# Mutational analysis of a nanobody against an Hpt domain-containing protein

The target was an Hpt domain-containing protein from Palleronia.

Target sequence: MTGESDLLNLETVALLQREFAPAVLAELVDLFAVEAAPILAQIDSGHDPSAADFHSLRGAALALGLTGVAAAAQSCEERIAAGRPAQMGRLRGLIDRSVAALCDRIGADQTRKSASVSSSVMSR

Starting nanobody, numbered sequentially along the chain: QVQLQESGGGLVQPGGSLRLSCAASGDIFDINRVGWYRQAPGHQRELVAVKSDGDRTIYTESVKGRFTISRDNARKMVYLQMNSLKPEDTAVYYCNAVILYEEGGVLRSSVYWGQGTQVTVSS

Backbone model:
């Protein structure tokens, strides 16, 4: 329940590692973080994200094998659709832990600032 | 089963334009994100552009301002408009998608590639 398999679909992560070079995969993880940021900002400011926002978060999470985030986003989406408050209290922590777990799996410390380093190296 | 099919490649002079298309077919619930990648002989396949289900896009630096990725979800189409083409843009261009599909009532995702379309920019 609290293990890596609760956060990540390892079959999907392995597929991504096979299909994408490490630098590209790091950029795709960064894209997810950018996609999640507005939703987290709404939550932090006391606004409720829309069902469409949670739908997009779910899809982005599934694309990267972030199975825990996808399940939480689905629950939030379904509650809003049923006229109930989304239960978002643990979503930030779950996203942070899930991204960290993914970064650990794909070479976490190398995902920081890879794009800027790649640009410098490419210009040589 | 999901299939991606590129079209629109060809020979073009420097400064010219091409529009690549990618048609997705098969058991598709939703196309979550789409991308164009390219590979020149002797090089690794590199990212050109990726568009998420939201409004987010990323482009590799060398194509910013010249290339535009877009999608038509209703038709399951992805496009790459390439303007101001340069010889260094010569490569095989691949469409890539992360596609959601249902399997036994469970929503899953997978990564798919097209077979590629050649773009050649030369005088």
């Amino acid at each position: 329940m609290t293990g890596e398999s609760d956060l990540l679909n390892l079959e999907t992560v392995a597929l991504l590692q096979r299909e994408f070079a490490p630098a590209v995969l790091a950029e795709l993880v960064d894209l997810f973080a950018v996609e999640a940021a507005p939703i987290l900002a709404q939550i932090d400011s006391g606004h409720d994200p829309s069902a469409a926002d949670f739908h997009s978060l779910r899809g982005a999470a599934l694309a990267l094998g972030l199975t825990g985030v996808a399940a939480a986003a689905q629950s939030c989406e379904e509650r809003i659709a049923a006229g109930r408050p989304a239960q978002m209290g643990r979503l930030r922590g779950l996203i942070d832990r899930s991204v960290a777990a993914l970064c650990d799996r794909i070479g976490a410390d190398q995902t920081r600032k890879s794009a800027s380093v790649s640009s410098s190296v490419m210009s040589r | 089963q999901v299939q991606l099919q590129e079209s629109g490649g060809g020979l073009v002079q420097p400064g010219g334009s091409l529009r690549l298309s990618c048609a997705a077919s098969g058991d598709i619930f939703d196309i979550n994100r789409v991308g164009w990648y390219r590979q020149a002989p002797g090089h690794q396949r590199e990212l050109v552009a990726v568009k998420s289900d939201g409004d987010r896009t990323i482009y590799t630096e060398s194509v910013k301002g010249r290339f535009t990725i877009s999608r038509d979800n209703a038709r399951k189409m992805v496009y790459l408009q390439m303007n101001s083409l340069k010889p260094e843009d010569t490569a095989v261009y691949y469409c890539n998608a992360v596609i959601l599909y249902e399997e036994g009532g469970v929503l899953r995702s997978s990564v798919y590639w097209g077979q590629g379309t050649q773009v050649t920019v030369s005088s």

All structures and changes in binding described here were computed, and none was tested by experiment.

## 1. R56->A/N96->V

The R56->A/N96->V candidate was predicted to bind more weakly than the starting nanobody, which remained the baseline. In CDR2, A56 still touched target V34 and E35, and in CDR3, V96 still met target F20, but binder R33 lost contact with target A63. Removing a positive charge near target E35 may have been costly, although neither mutation was tested alone.

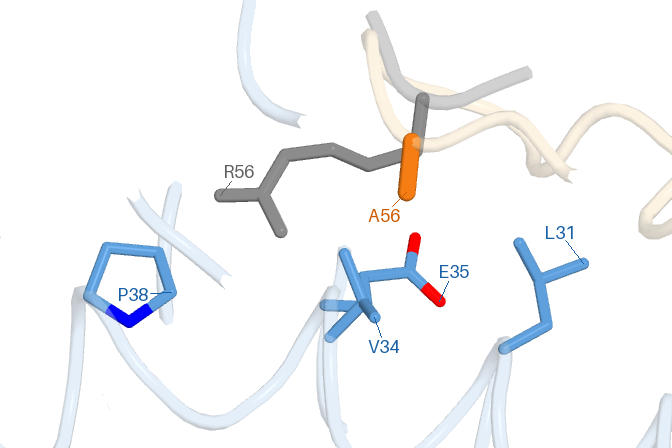
R56->A is shown near target L31, V34 and E35, with the old side chain gray, the new one orange and target residues blue. Here and below, any dashes link polar atoms that lie close in one sampled model; some don't hold up in repeat predictions, and the text doesn't count them.

## 2. R33->N

With R33->N in CDR1, the nanobody was predicted to bind more weakly. Arginine had formed a salt bridge with target E35 and rested against A63, whereas the shorter asparagine only grazed target G59, A60 and A63. The nanobody shifted, separating its L107 from target L62 and its V111 from target E19 and F20.

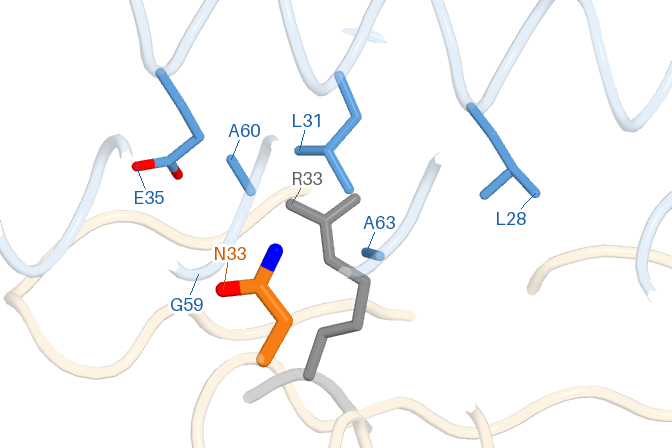
R33->N is shown with target E35, G59, A60 and A63.

## 3. R33->F

R33->F gave a candidate that was predicted to bind more tightly and became the baseline. Phenylalanine gave up the salt bridge but nestled among target L28, L31, A63 and L64. Binder N32 also gained contact with target A63, and binder V98 with target F20. Covering this nonpolar patch was apparently worth more than the charge pair.

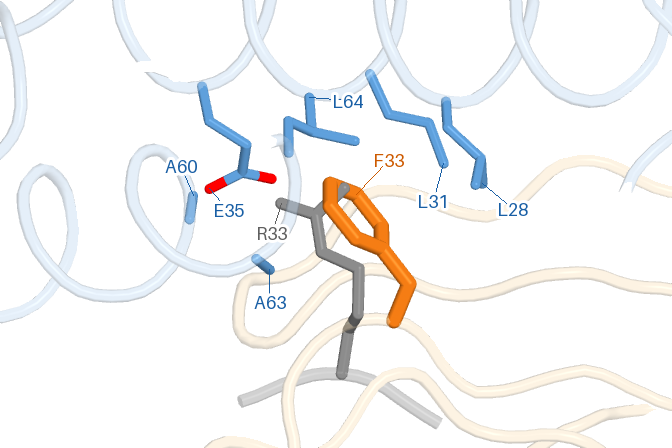
R33->F is shown with target L28, L31, E35, A63 and L64.

## 4. F33->Y

F33->Y left predicted binding about the same, so F33 stayed. Tyrosine covered the same target residues, L28, L31, A63 and L64, suggesting that the ring mattered and the hydroxyl added little. Elsewhere, binder S109 lost its hydrogen bond to the backbone of target L62.

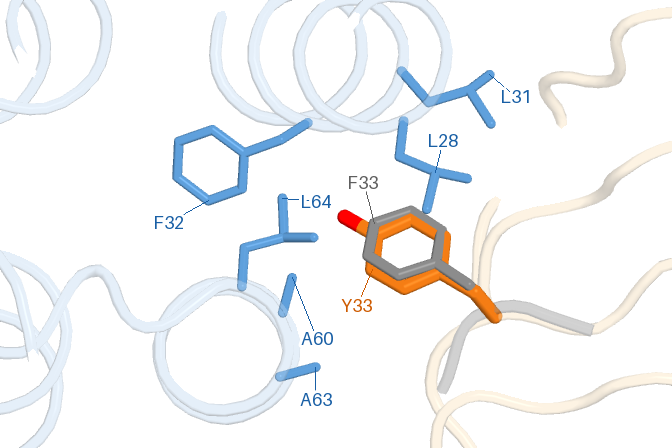
F33->Y is shown among target L28, L31, A63 and L64.

## 5. V111->N

The CDR3 mutation V111->N was predicted to make the nanobody bind much more weakly. Valine had lain against target L15, E19 and F20, while asparagine kept E19 and F20 but lost L15. A polar amide was probably a poor match for this largely hydrophobic surface, where it would shed water with little compensation.

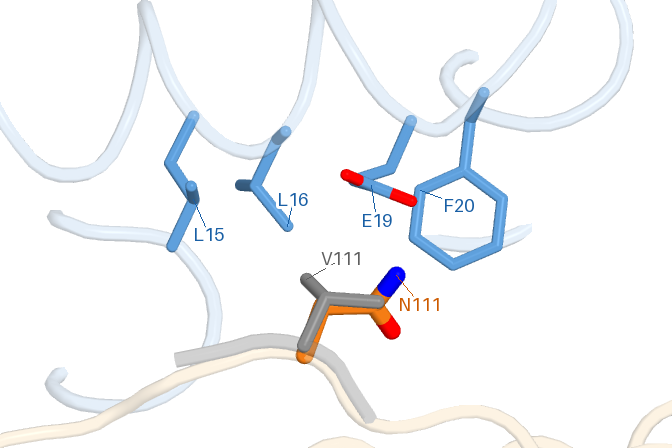
V111->N is shown beside target L15, L16, E19 and F20.

## 6. N32->I/S109->A

The N32->I/S109->A candidate was predicted to bind more tightly, and both mutations joined F33 in the baseline. In CDR1, I32 replaced a hydrogen bond to the backbone of target G59 with packing there, while keeping contact with target A60 and A63. In CDR3, A109 gave up serine's bond to the backbone of target L62 and settled against A63. Nonpolar contact seemed to suit this helical stretch, though the gain could not be assigned to either mutation.

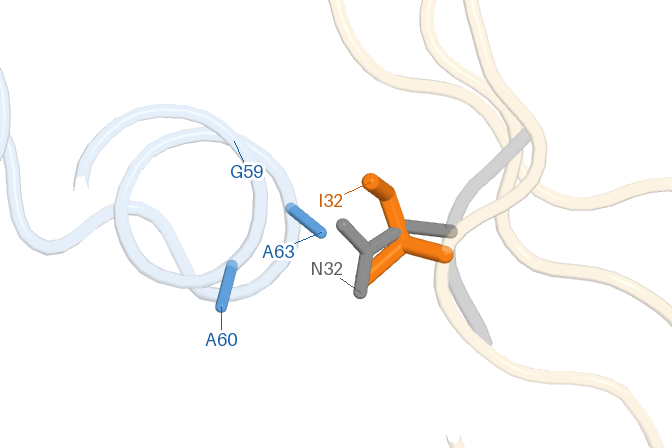
N32->I is shown against target G59, A60 and A63.

## 7. L100->M/A109->L

Carrying L100->M/A109->L in CDR3, the nanobody was predicted to bind far more weakly. M100 kept target L62 but lost G59, and L109 touched target A63 as alanine had. The binding orientation changed, and despite some new contacts, binder I32, F33 and L107 parted from target A60, L28 and L62, respectively. Either replacement may have disturbed the fit.

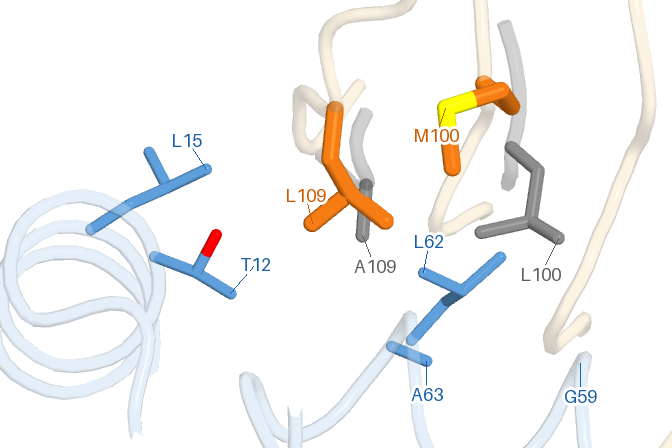
L100->M/A109->L is shown with target T12, L15, G59, L62 and A63.

## 8. S52->Y/I58->K

The CDR2 pair S52->Y/I58->K yielded a candidate predicted to bind more weakly. Y52 exchanged serine's hydrogen bond to target E35 for one to the backbone of target S56, and leaned on target E35 and A60. K58 retained isoleucine's contacts with target E27 and L31 and added salt bridges to E27 and D30. These additions may not have repaid the lost bond or the cost of desolvating charged groups.

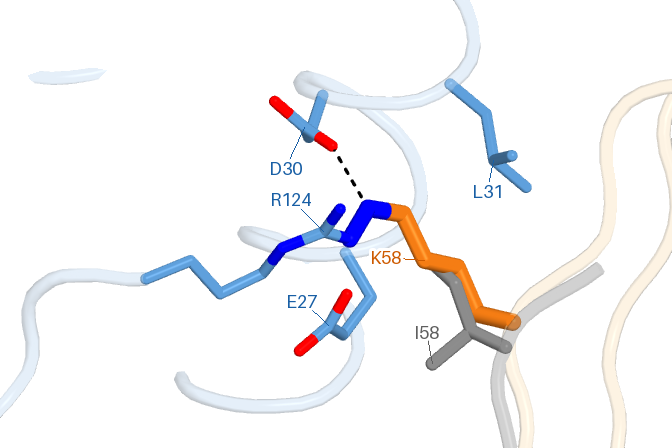
I58->K is shown near target E27, D30 and L31.

## 9. F33->Y/L107->T

F33->Y/L107->T made little difference to predicted binding and was not adopted. Y33 again occupied the same patch as phenylalanine, and T107 in CDR3 preserved leucine's contact with target L62. Since tyrosine alone had been neutral earlier, position 107 appeared to tolerate a smaller, more polar residue.

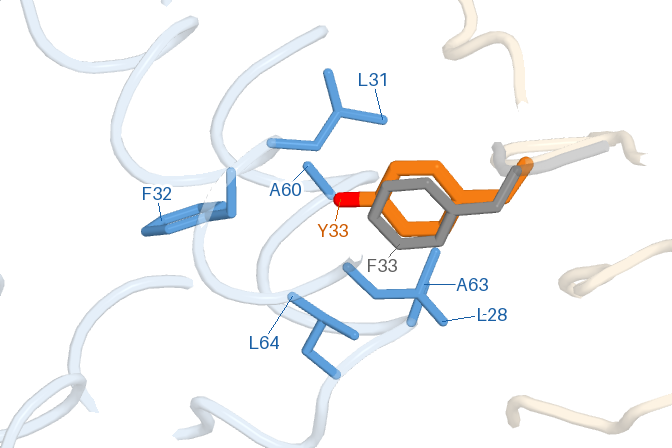
F33->Y is shown with target L28, L31, A63 and L64.

## 10. I31->M/Y101->V

The I31->M/Y101->V candidate was predicted to bind about as tightly as the baseline, which was retained. Although these positions lay in CDR1 and CDR3, neither made a persistent target contact before or after mutation, which probably explained their tolerance.

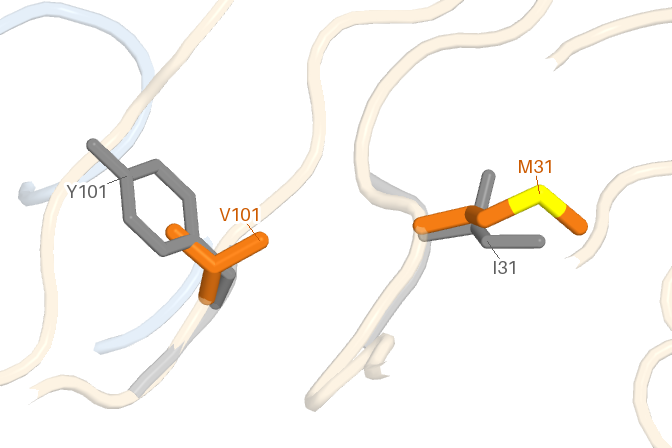
I31->M/Y101->V is shown, with no target residue near enough to draw.

## 11. S110->T

Predicted binding was essentially unchanged by S110->T in CDR3, and serine was kept. Both side chains only brushed target L15, so the added methyl group apparently found little to cover.

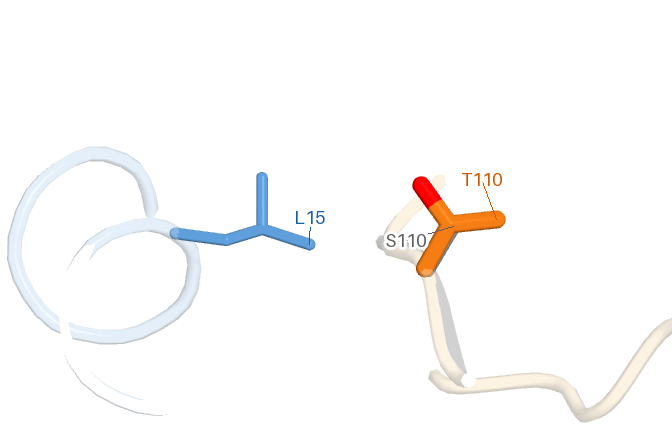
S110->T is shown beside target L15.

## 12. F29->L

After F29->L in CDR1, the nanobody was predicted to bind more weakly. Phenylalanine had rested on target H55, whereas leucine made no lasting contact. Binder Y37 also lost target F20, and binder L100 lost target G59, although other contacts formed in and near CDR2. The larger aromatic side chain was probably needed to reach the histidine.

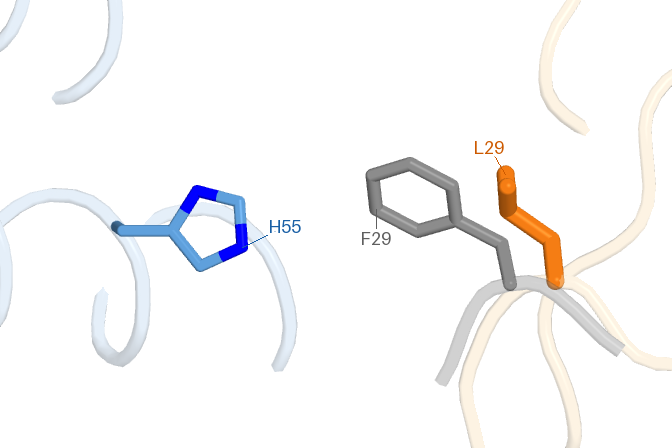
F29->L is shown next to target H55.

## 13. A109->V

A109->V had no clear effect on predicted binding and was not carried forward. Valine kept target A63 and extended to T12 and L15, while binder L100 lost target G59. The wider reach brought no evident net benefit.

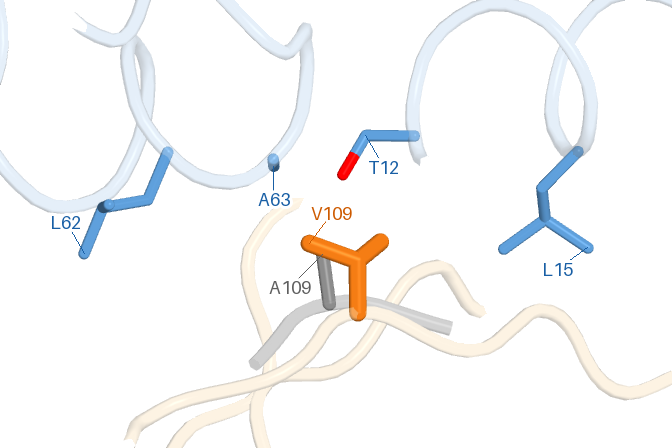
A109->V is shown among target T12, L15, L62 and A63.

## 14. S110->D

With S110->D, predicted binding stayed level with the baseline, so serine again remained. Aspartate, like serine, scarcely reached target L15, suggesting a position too peripheral for even a negative charge to matter.

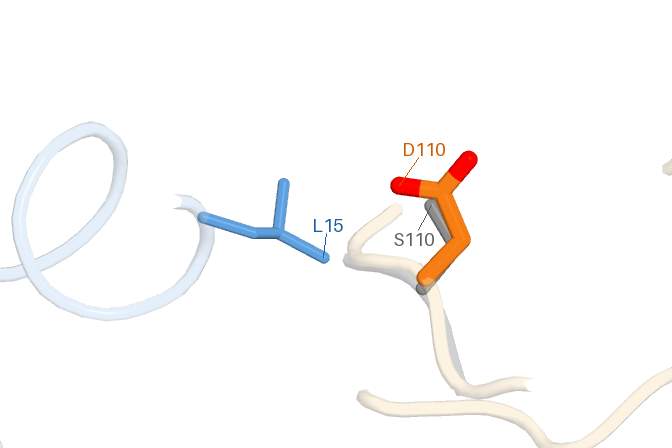
S110->D is shown near target L15.

## 15. L100->I/V111->L

The L100->I/V111->L candidate was predicted to bind much more weakly. In the baseline, L100 had contacted target G59 and L62, and V111 had covered target L15, E19 and F20. The mutant could not be placed reliably on the target, so its contacts offered no explanation. Both mutations preserved hydrophobicity, hinting that shape mattered at one or both sites.

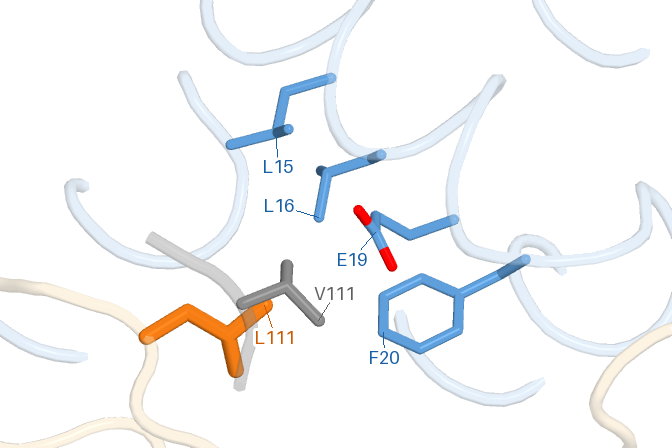
V111->L is shown with target L15, L16, E19 and F20.

## 16. A109->P

A109->P was about neutral for predicted binding, and the baseline stood. Proline maintained the contact with target A63 and added T12. Together with the valine result, this suggested that position 109 accepted several compact nonpolar residues.

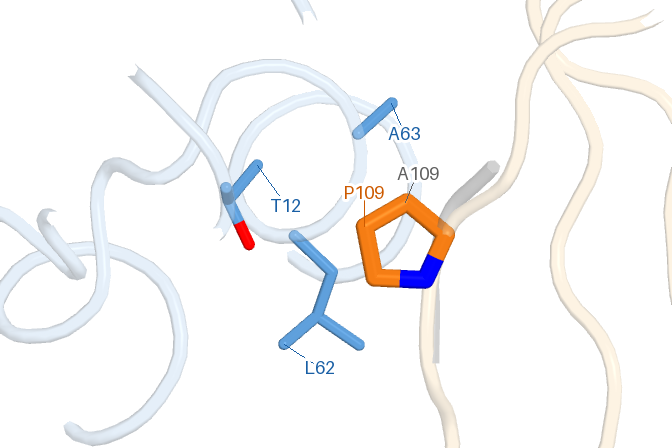
A109->P is shown beside target T12, L62 and A63.

## 17. S52->L/V111->M

S52->L/V111->M produced a candidate predicted to bind far more weakly. No dependable model of the complex emerged, leaving the cause uncertain. Leucine's side chain could not reproduce the hydrogen bond from S52 to target E35, and methionine may have been too long for valine's place against target L15, E19 and F20.

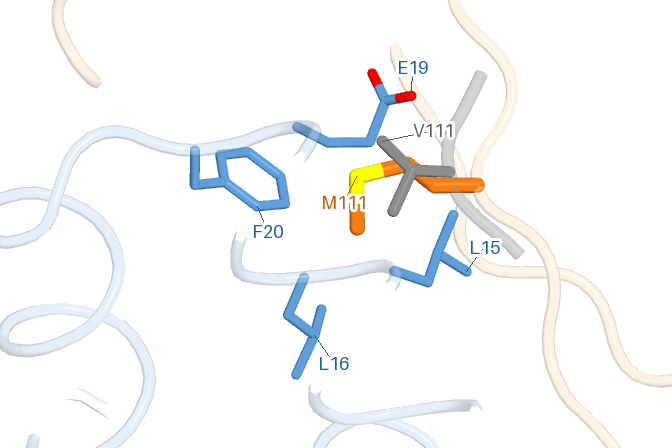
V111->M is shown with target L15, L16, E19 and F20.

## The resulting design and the target's preferences

The best design was candidate 6, carrying N32->I/R33->F/S109->A, which was predicted to bind far more tightly than the starting nanobody and had a confidently modeled interface.

Final sequence: QVQLQESGGGLVQPGGSLRLSCAASGDIFDIIFVGWYRQAPGHQRELVAVKSDGDRTIYTESVKGRFTISRDNARKMVYLQMNSLKPEDTAVYYCNAVILYEEGGVLRASVYWGQGTQVTVSS

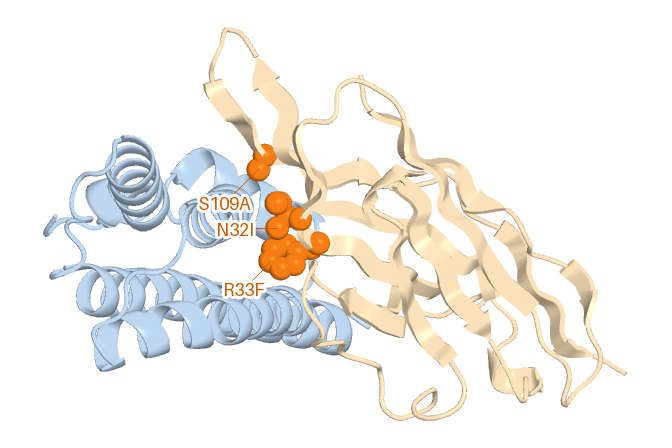
The whole final complex is shown with the target pale blue, the binder pale orange and the side chains changed from the start as orange spheres.

The predictions favored nonpolar coverage of the target's helical surface around L28, L31 and G59 to L64. On the binder, this meant an aromatic ring at 33 and, as a pair, isoleucine at 32 with a compact nonpolar residue at 109. They also favored phenylalanine at 29 against target H55 and valine at 111 against target L15, E19 and F20. Binder S52, R56, I58, N96 and L100 seemed worth keeping, though they were changed only in double mutants. Framework residues Y37, L47 and W113 contacted the target between E19 and V24 but were never varied.

Binder positions 31, 101, 107 and 110 tolerated the mutations tried. The predictions disfavored asparagine at 33 or 111, leucine at 29, and combinations that reshaped L100 or enlarged residue 52 or 111. Overall, they rewarded well-fitted hydrophobic side chains more than additional salt bridges or hydrogen bonds.